Changing a minibinder against a phage tail assembly chaperone

The target is a phage tail assembly chaperone from Paracoccaceae.

Target sequence: MFNVVTIPKFTRTVKVQVPDGDSHVEQSFKANFQVLSDDKSEGLNWSDIDGIKAFLREAMISADELVDEKNEPVAFSDEIREGLLSLPYVRVALLKTYTLAQVQESVGN

Starting binder sequence: GLKLKFLNLSEEQLKKLARFFARMFYPAFKEMGPSLDEVVEYFYNNFKNGLKEELKKELEEVGKEDGPEELVEVFLEIYDELEENQ

Modelled complex:
């Protein structure tokens, strides 16, 4: 019997290059991802930022190690999710992290 | 020397990477005529042959016309990270 309700999940540190003046500062958080089947991603329009957001909204189920401007912990919520997904440099980091994890699934460190 | 594992990936991993990018960029390519499988082969062959700069140039043009430039940035960051692991 195969358990059809089990969706593979994995956690990764997402390293984000945050714009800072003429340069960037690296920040990071922990993203909790689920593996998306081809069926779930099939209807997405990747030519559109809304399509990229829809993929990431489905793939990243939660996040940890988020802080506010005063370095106080911030709990993950729908508002925080949409705030993160509104930032181009966060979307790039998330999609990079997810893709590498899927490609290198057999590579341990 | 003979470098059959460009980007330090196995053949299977290169195909997975090619499929990921083909699906991401396919909406930008489909009006030009190719099938999804042909776009997969395009990415795969460019990865295998180490044609980063030519691929970057072409993807930047596609991104400006038919898709978000953000995908080009994702491609470059993944490619650069994989090169660093060689």
């Amino acid at each position: 019997m195969f358990n059809v309700v089990t969706i593979p999940k994995f956690t990764r540190t997402v390293k984000v290059q945050v714009p800072d003046g003429d340069s960037h500062v690296e920040q990071s958080f922990k993203a909790n991802f689920q593996v998306l089947s081809d069926d779930k991603s099939e209807g997405l329009n990747w030519s559109d930022i809304d399509g990229i957001k829809a993929f990431l909204r489905e793939a990243m189920i939660s996040a940890d190690e988020l802080v506010d401007e005063k370095n106080e912990p911030v709990a993950f919520s729908d508002e925080i999710r949409e705030g993160l997904l509104s930032l181009p440099y966060v979307r790039v980091a998330l999609l990079k992290t997810y893709t590498l994890a899927q490609v290198q699934e057999s590579v341990g460190n | 020397g003979l470098k059959l594992k460009f980007l330090n990936l196995s053949e299977e991993q290169l195909k997975k990477l090619a499929r990921f990018f083909a699906r991401m960029f396919y909406p930008a390519f489909k009006e030009m005529g190719p099938s999804l499988d042909e776009v997969v082969e395009y990415f795969y062959n460019n990865f295998k042959n180490g044609l980063k700069e030519e691929l970057k140039k072409e993807l930047e043009e596609v991104g400006k016309e038919d898709g978000p430039e953000e995908l080009v940035e994702v491609f470059l960051e993944i490619y650069d990270e994989l090169e660093e692991n060689q």

Every structure and every effect on binding described here comes from computation, with no experiment behind it.

The first candidate carries Leu71→Gln, in the binder's fourth helix: a worse binder, by prediction. Leucine packs against the target's Trp46 and Ile52. Glutamine gives up that packing for a hydrogen bond to the Trp46 backbone, and the binder's Asp66 and Pro68 lose their contacts with target Ser47. The polar bond apparently does not repay the loss of a nonpolar fit, and the starting design is kept.

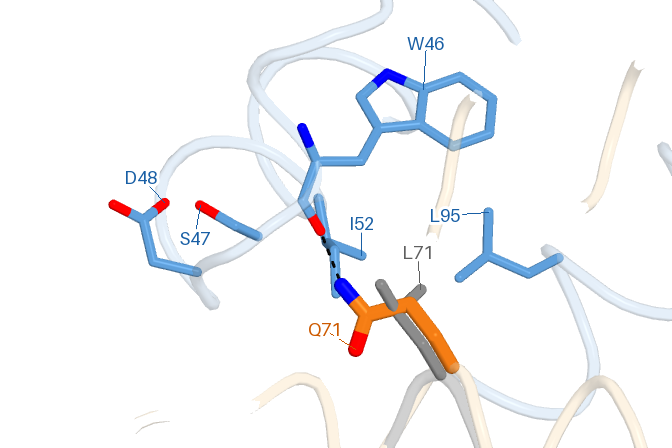
Leu71→Gln near target Trp46, Ser47 and Ile52, with the old side chain in gray, the new one in orange and target residues in blue. In every panel, a dashed line is a polar contact in that particular model; the text follows the consensus of the predictions, so the two can differ.

For Leu17→Tyr with Arg23→Tyr, both in the binder's first helix, the computed binding outlook is likely negative. Tyr17 extends leucine's contact with target Val103 to Thr99 and Leu100. Tyr23 packs against target Glu42 and hydrogen-bonds to it, where arginine only grazed the surface. Meanwhile the binder's Leu9 leaves Val103. The added contacts do not explain the decline, and neither change can be singled out.

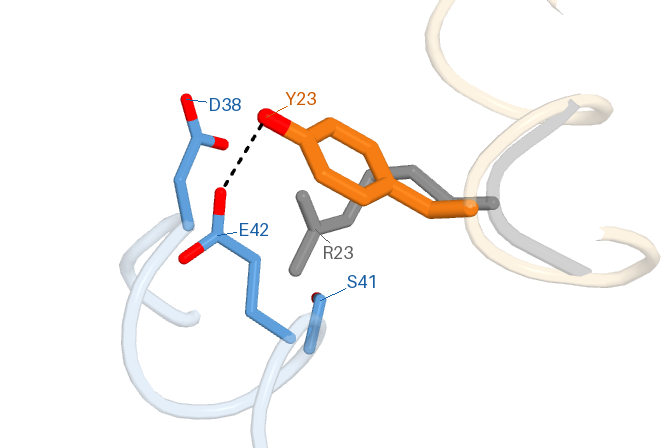
Arg23→Tyr beside target Asp38, Ser41 and Glu42.

What Phe47→Leu does, basically, is boost predicted binding. This position in the binder's second helix has no lasting contact with the target before or after. Elsewhere, the binder's Lys16 gains a hydrogen bond to the backbone of target Gln102, while Asp66 loses its backbone bond to target Ser47. The effect is presumably indirect, with the smaller side chain perhaps letting the helices settle differently. This becomes the best design so far, and Leu47 is carried forward.

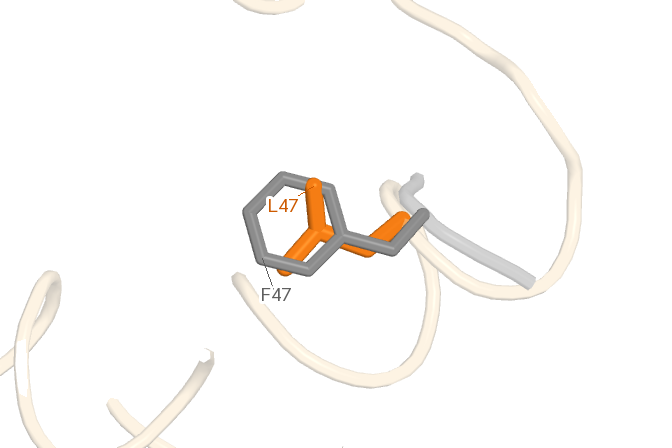
Phe47→Leu, with no target residue close enough to be drawn.

It seems that Glu70→Asp, when placed in the best design so far, is about neutral for modelled binding. In the binder's fourth helix, glutamate forms a salt bridge with target Arg91 and packs against Ile52, Arg91 and Val92. The shorter aspartate packs only against Ile52 but preserves the bridge, which suggests that charge matters more here than reach. Glu70 stays.

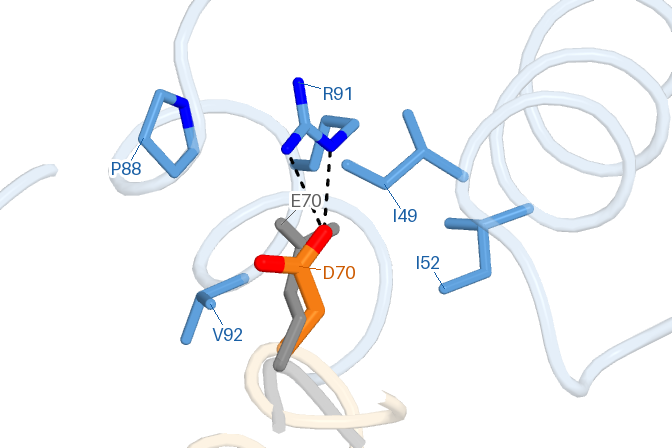
Glu70→Asp among target Ile52, Arg91 and Val92.

Met24→Ile in the first helix, together with Pro68→Gln in the loop before the fourth: a much worse binder in the prediction. Position 24 still packs against target Trp46, and position 68 against Ser47. However, the binder's Lys16 and Phe20 lose their packing on target Val103, and Phe20 also leaves Gln102, although Gln13 gains a hydrogen bond to the Val103 backbone. A branched side chain in the helix or a looser loop could each unsettle the fit, and this candidate cannot tell them apart.

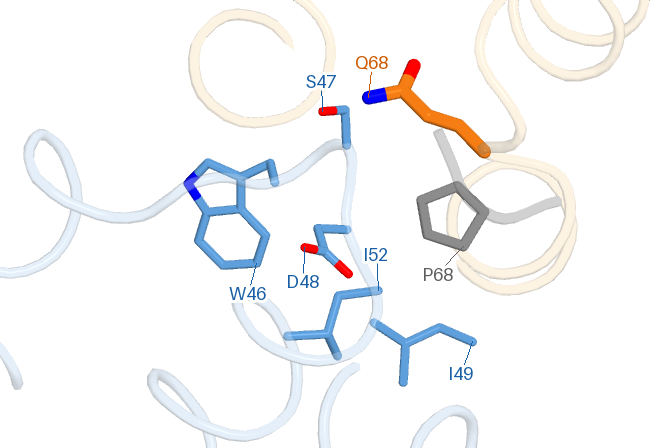
Pro68→Gln near target Trp46, Ser47 and Ile49.

With Asp66→Arg in the third helix and Glu81→Ile in the fourth, the predicted binding outlook is strongly negative. Position 66 only brushes target Ser47 either way. Isoleucine keeps glutamate's packing against target Lys96 and Leu100 but cannot form its salt bridge with Lys96. The first helix shows the same losses and gain as in the previous candidate. The missing bridge is a plausible cost, though the charge reversal at 66 may contribute.

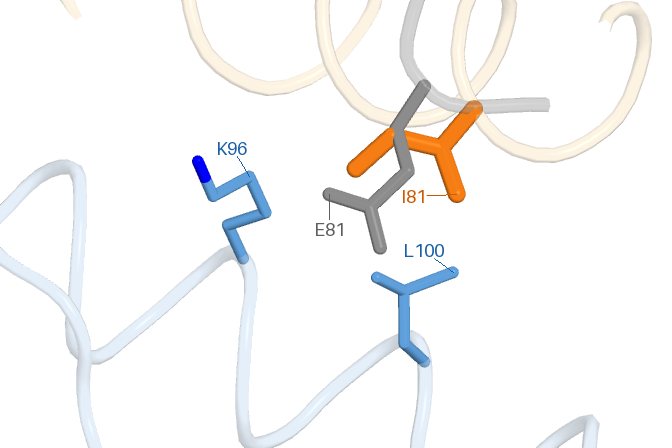
Glu81→Ile beside target Lys96 and Leu100.

What Glu12→Leu and Glu70→Lys do together is sharply reduce expected binding. Glu12, in the binder's first helix, had only a glancing contact with target Val107, whereas Glu70 held the salt bridge to Arg91. This candidate cannot be placed reliably on the target, so its new contacts are unknown. Repulsion between lysine and the positive Arg91 is a reasonable suspicion, but a role for Leu12 cannot be excluded.

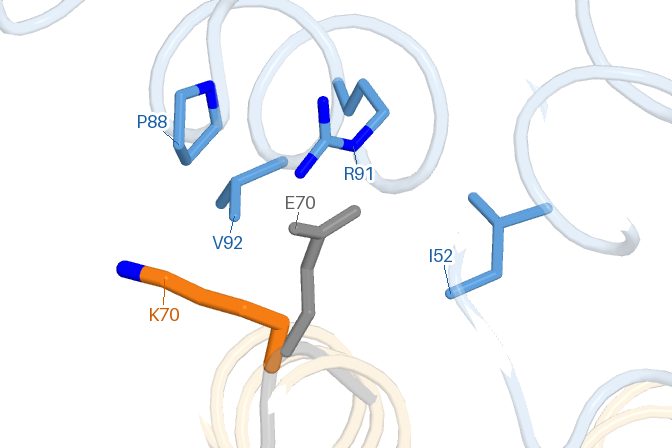
Glu70→Lys with target Ile52, Pro88, Arg91 and Val92.

Placed in the best design so far, Ser10→Tyr and Glu81→Trp seem highly unfavorable to computed binding. Ser10, in a binder loop, skims target Val107, and tyrosine finds no stable partner. Trp81 rests on target Leu100 but loses both the packing and the salt bridge with Lys96. The binder's Lys16 and Phe20 also lose contacts around target Gln102 and Val103. Both replacements of Glu81 point to the value of its charge, although each comes with a second change.

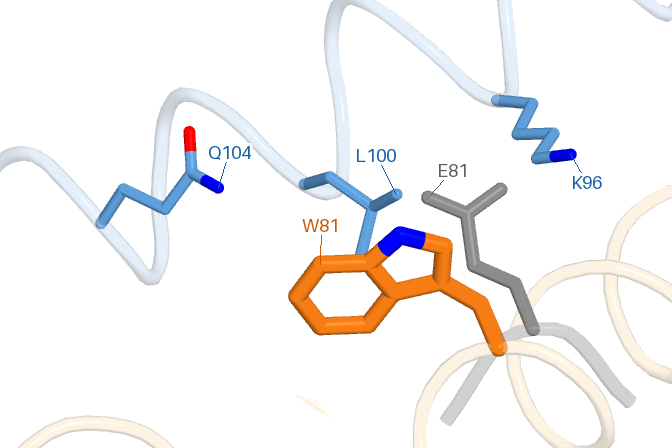
Glu81→Trp near target Lys96, Leu100 and Gln104.

Leu71→Phe: a binder predicted to be worse. The ring keeps leucine's contacts with target Trp46 and Ile52 and reaches Leu95 as well, but the neighboring binder residue Glu70 stops packing against target Arg91. Since both polar glutamine and bulkier phenylalanine fall short, this site appears to select for size and shape as well as nonpolar character.

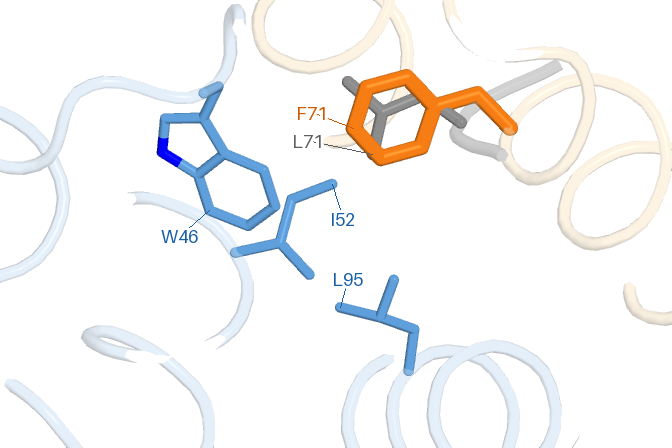
Leu71→Phe among target Trp46, Ile52 and Leu95.

For Glu70→Asn, the modelled binding outlook is very negative. Asparagine packs only against target Val92, with no salt bridge to Arg91, and the binder's Leu71 loses target Trp46. New contacts from binder Pro27 to target Ser47 and from binder Leu82 to target Gln104 do not compensate. The comparison with aspartate is instructive: the side chains are nearly the same size, yet only the charged one is tolerated. The negative charge is therefore probably what this position needs most.

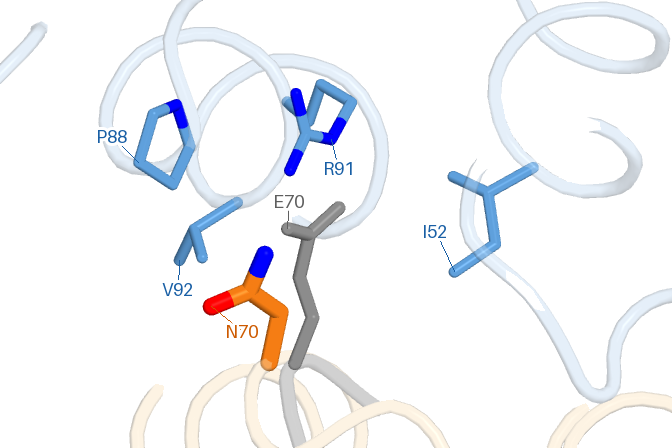
Glu70→Asn with target Ile52, Arg91 and Val92.

What Pro68→Met and Glu70→Val do, in essence, is reduce predicted binding. Methionine packs against target Ser47 as proline did. Valine touches target Val92 but gives up Ile52 and the bridge to Arg91, and the binder's Phe20 comes away from target Val103. The result fits a need for an acid at 70, though the two changes are not separated and the decline is smaller than with asparagine alone.

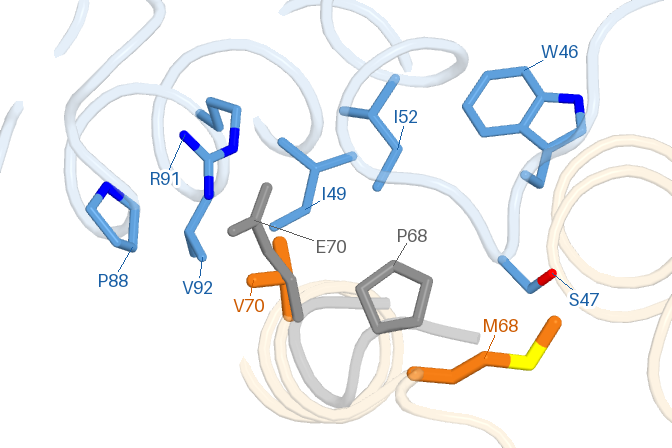
Pro68→Met and Glu70→Val near target Ser47, Ile52, Arg91 and Val92.

It seems that Leu17→Trp, in the best design so far, is very unfavorable to expected binding. Tryptophan keeps leucine's contact with target Val103 and adds Thr99. Losses spread across both contacting helices, however: the binder's Phe20 leaves target Gln102, Glu70 no longer packs against Arg91, and Glu77 loses its salt bridge with Lys96. The large ring may fit poorly enough to disturb distant parts of the interface.

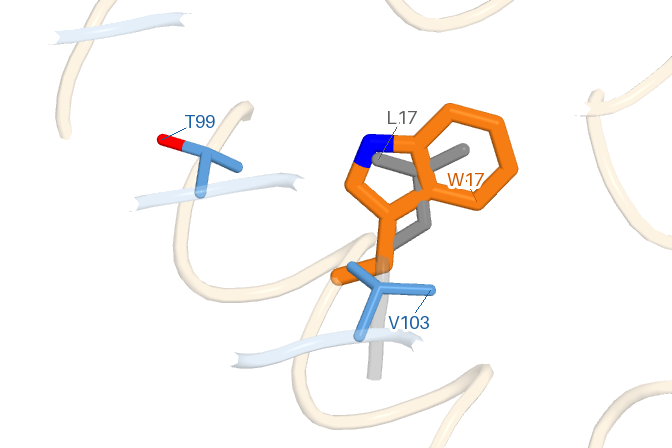
Leu17→Trp beside target Thr99 and Val103.

Leu9→Met with Leu71→Gln: a worse binder, as computed. Position 9, in a binder loop, remains at the fringe of target Val103. Gln71 hydrogen-bonds to the backbone of target Trp46 and Ser47 and packs against Ser47 and Ile52, but lacks leucine's packing on Trp46. The binder's Phe20 gains target Trp46 and Arg23 gains Ser41, while Pro68 loses Ser47. The outcome echoes that of Gln71 alone, despite the extra hydrogen bonding.

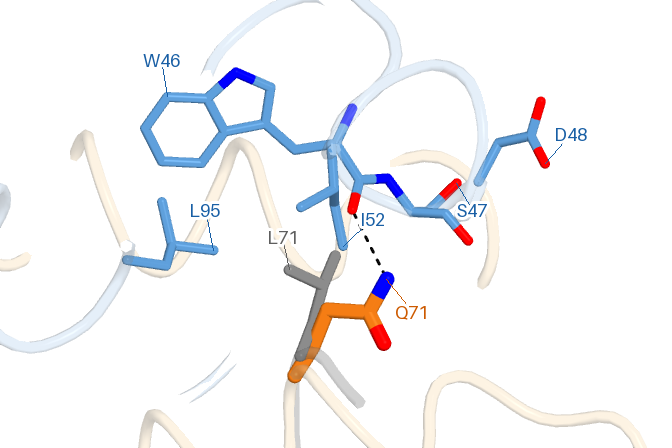
Leu71→Gln near target Trp46, Ser47, Asp48 and Ile52.

The predicted binding outlook for Val74→Leu is likely negative. In the middle of the binder's fourth helix, valine packs against target Val92 and Leu95. Leucine keeps Leu95 but trades Val92 for Lys96. The binder's Ile78 loses target Leu100, although Asp66 regains its backbone bond to Ser47. The compact valine probably lets this helix lie more snugly on the target.

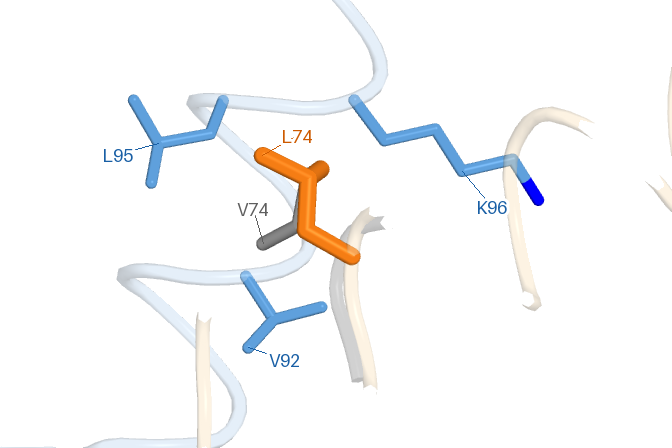
Val74→Leu among target Val92, Leu95 and Lys96.

What Phe20→Arg and Pro27→Ser do, basically, is boost modelled binding. Both lie in the binder's first helix. Arginine retains phenylalanine's packing against target Thr99 and Gln102 while releasing Tyr98 and Val103; its long side chain may suit these polar neighbors. Serine hydrogen-bonds to target Ser47, which proline only skirted, and removing proline may also relieve strain in the helix. Neither change is tried alone, so the credit belongs to the pair. Arg20 and Ser27 join Leu47 in the best design so far.

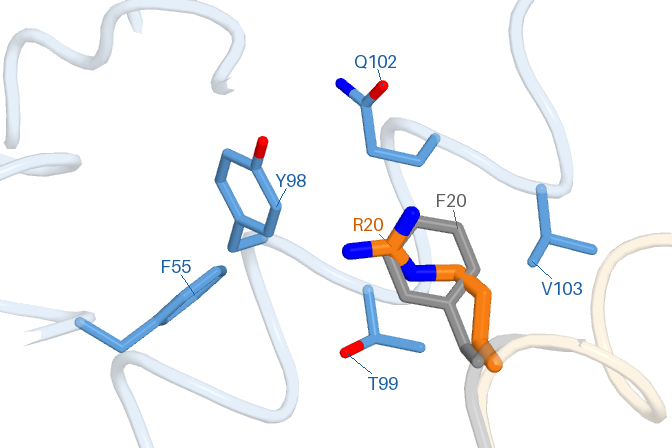
Phe20→Arg near target Tyr98, Thr99, Gln102 and Val103.

Added to this design, Leu71→Gln and Leu76→Val seem strongly unfavorable to predicted binding. Gln71 keeps target Ile52 but again exchanges packing on Trp46 for a hydrogen bond to its backbone. Position 76, also in the fourth helix, has no consistent target contact with either side chain. The binder shifts on the target, and its Pro68 loses Ser47. Glutamine has been costly before, while valine, which favors helices less than leucine does, might add to the damage.

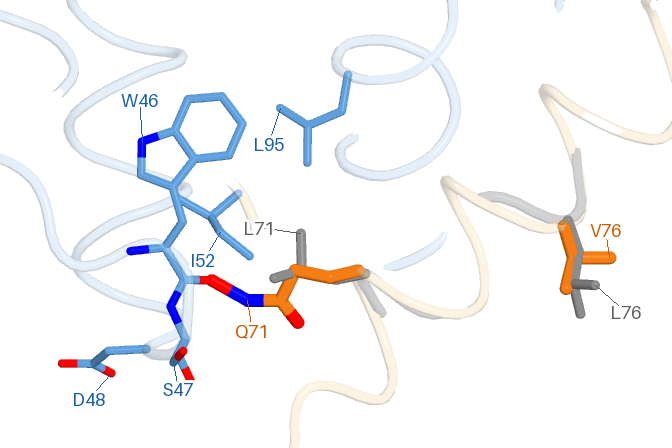
Leu71→Gln and Leu76→Val, with target Trp46, Ser47, Ile52 and Leu95.

Arg23→Lys: essentially no change in computed binding. In the best design so far, the binder's Arg23 forms a salt bridge with target Glu42. Lysine pairs with target Asp38 instead, and the binder's Glu70 picks up packing against Ile52. This acidic patch appears to accept either positive side chain, and Arg23 is retained.

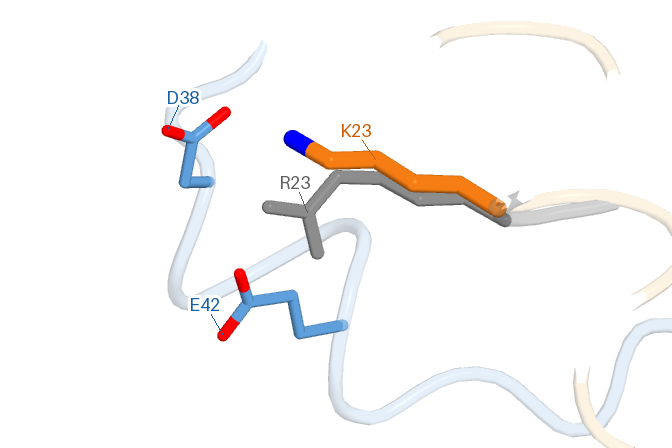
Arg23→Lys beside target Asp38 and Glu42.

For Leu17→Ile, the expected binding outlook is sharply negative. Isoleucine still packs against target Val103, but the binder's Lys16 loses that residue and Glu81 stops packing against target Lys96. These losses only partly explain so large an effect. Isoleucine is the same size as leucine but branches closer to the backbone, so together with the aromatic replacements it suggests that leucine's particular shape matters here.

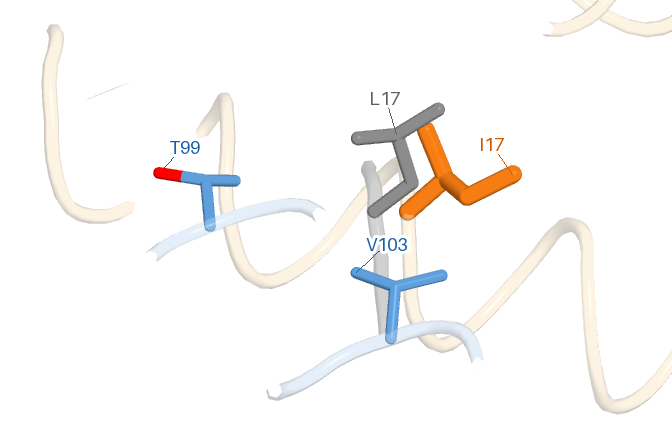
Leu17→Ile beside target Thr99 and Val103.

The best design overall carries Phe20→Arg, Pro27→Ser and Phe47→Leu. It is predicted to bind far better than the starting design, and its interface is modelled with confidence.

Final binder sequence: GLKLKFLNLSEEQLKKLARRFARMFYSAFKEMGPSLDEVVEYFYNNLKNGLKEELKKELEEVGKEDGPEELVEVFLEIYDELEENQ

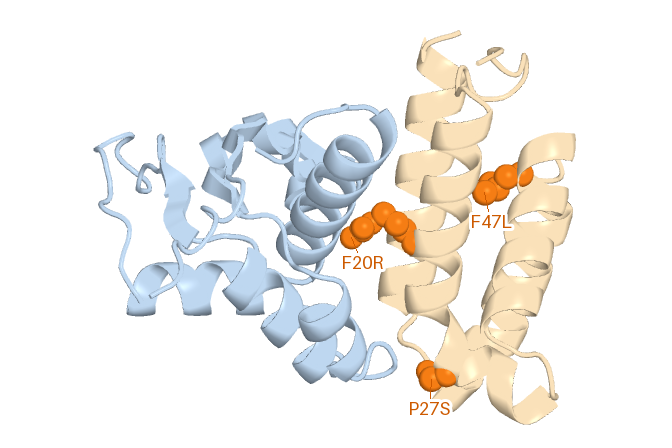
The final complex, with the target in pale blue, the binder in pale orange and the side chains that differ from the start as orange spheres.

Against this target, the predictions favor closely fitted nonpolar side chains on the binder's first and fourth helices. These are leucine at 17 against target Val103, leucine at 71 against Trp46 and Ile52, and valine at 74 against Val92 and Leu95. The binder's Met24, Ile78 and Leu82 complete this surface, between them covering target Trp46, Leu95, Thr99 and Leu100, though none is varied alone.

Around that surface, the predictions favor complementary charges. The clearest case is glutamate or aspartate at binder position 70, facing target Arg91. With less direct evidence, the binder's Glu77 and Glu81 suit target Lys96, and arginine or lysine at 23 suits the Asp38 and Glu42 patch. Arg20 against target Thr99 and Gln102 and Ser27 against target Ser47 are favored as a pair, and leucine is preferred to phenylalanine at binder position 47, away from the interface.

The predictions argue against removing the acid at 70 and, more tentatively, at 81. They also disfavor glutamine at 71, larger side chains at 17, 71 or 74, and even isoleucine at 17. An added contact at these positions tends to come with losses elsewhere, so each change is best judged across the whole interface.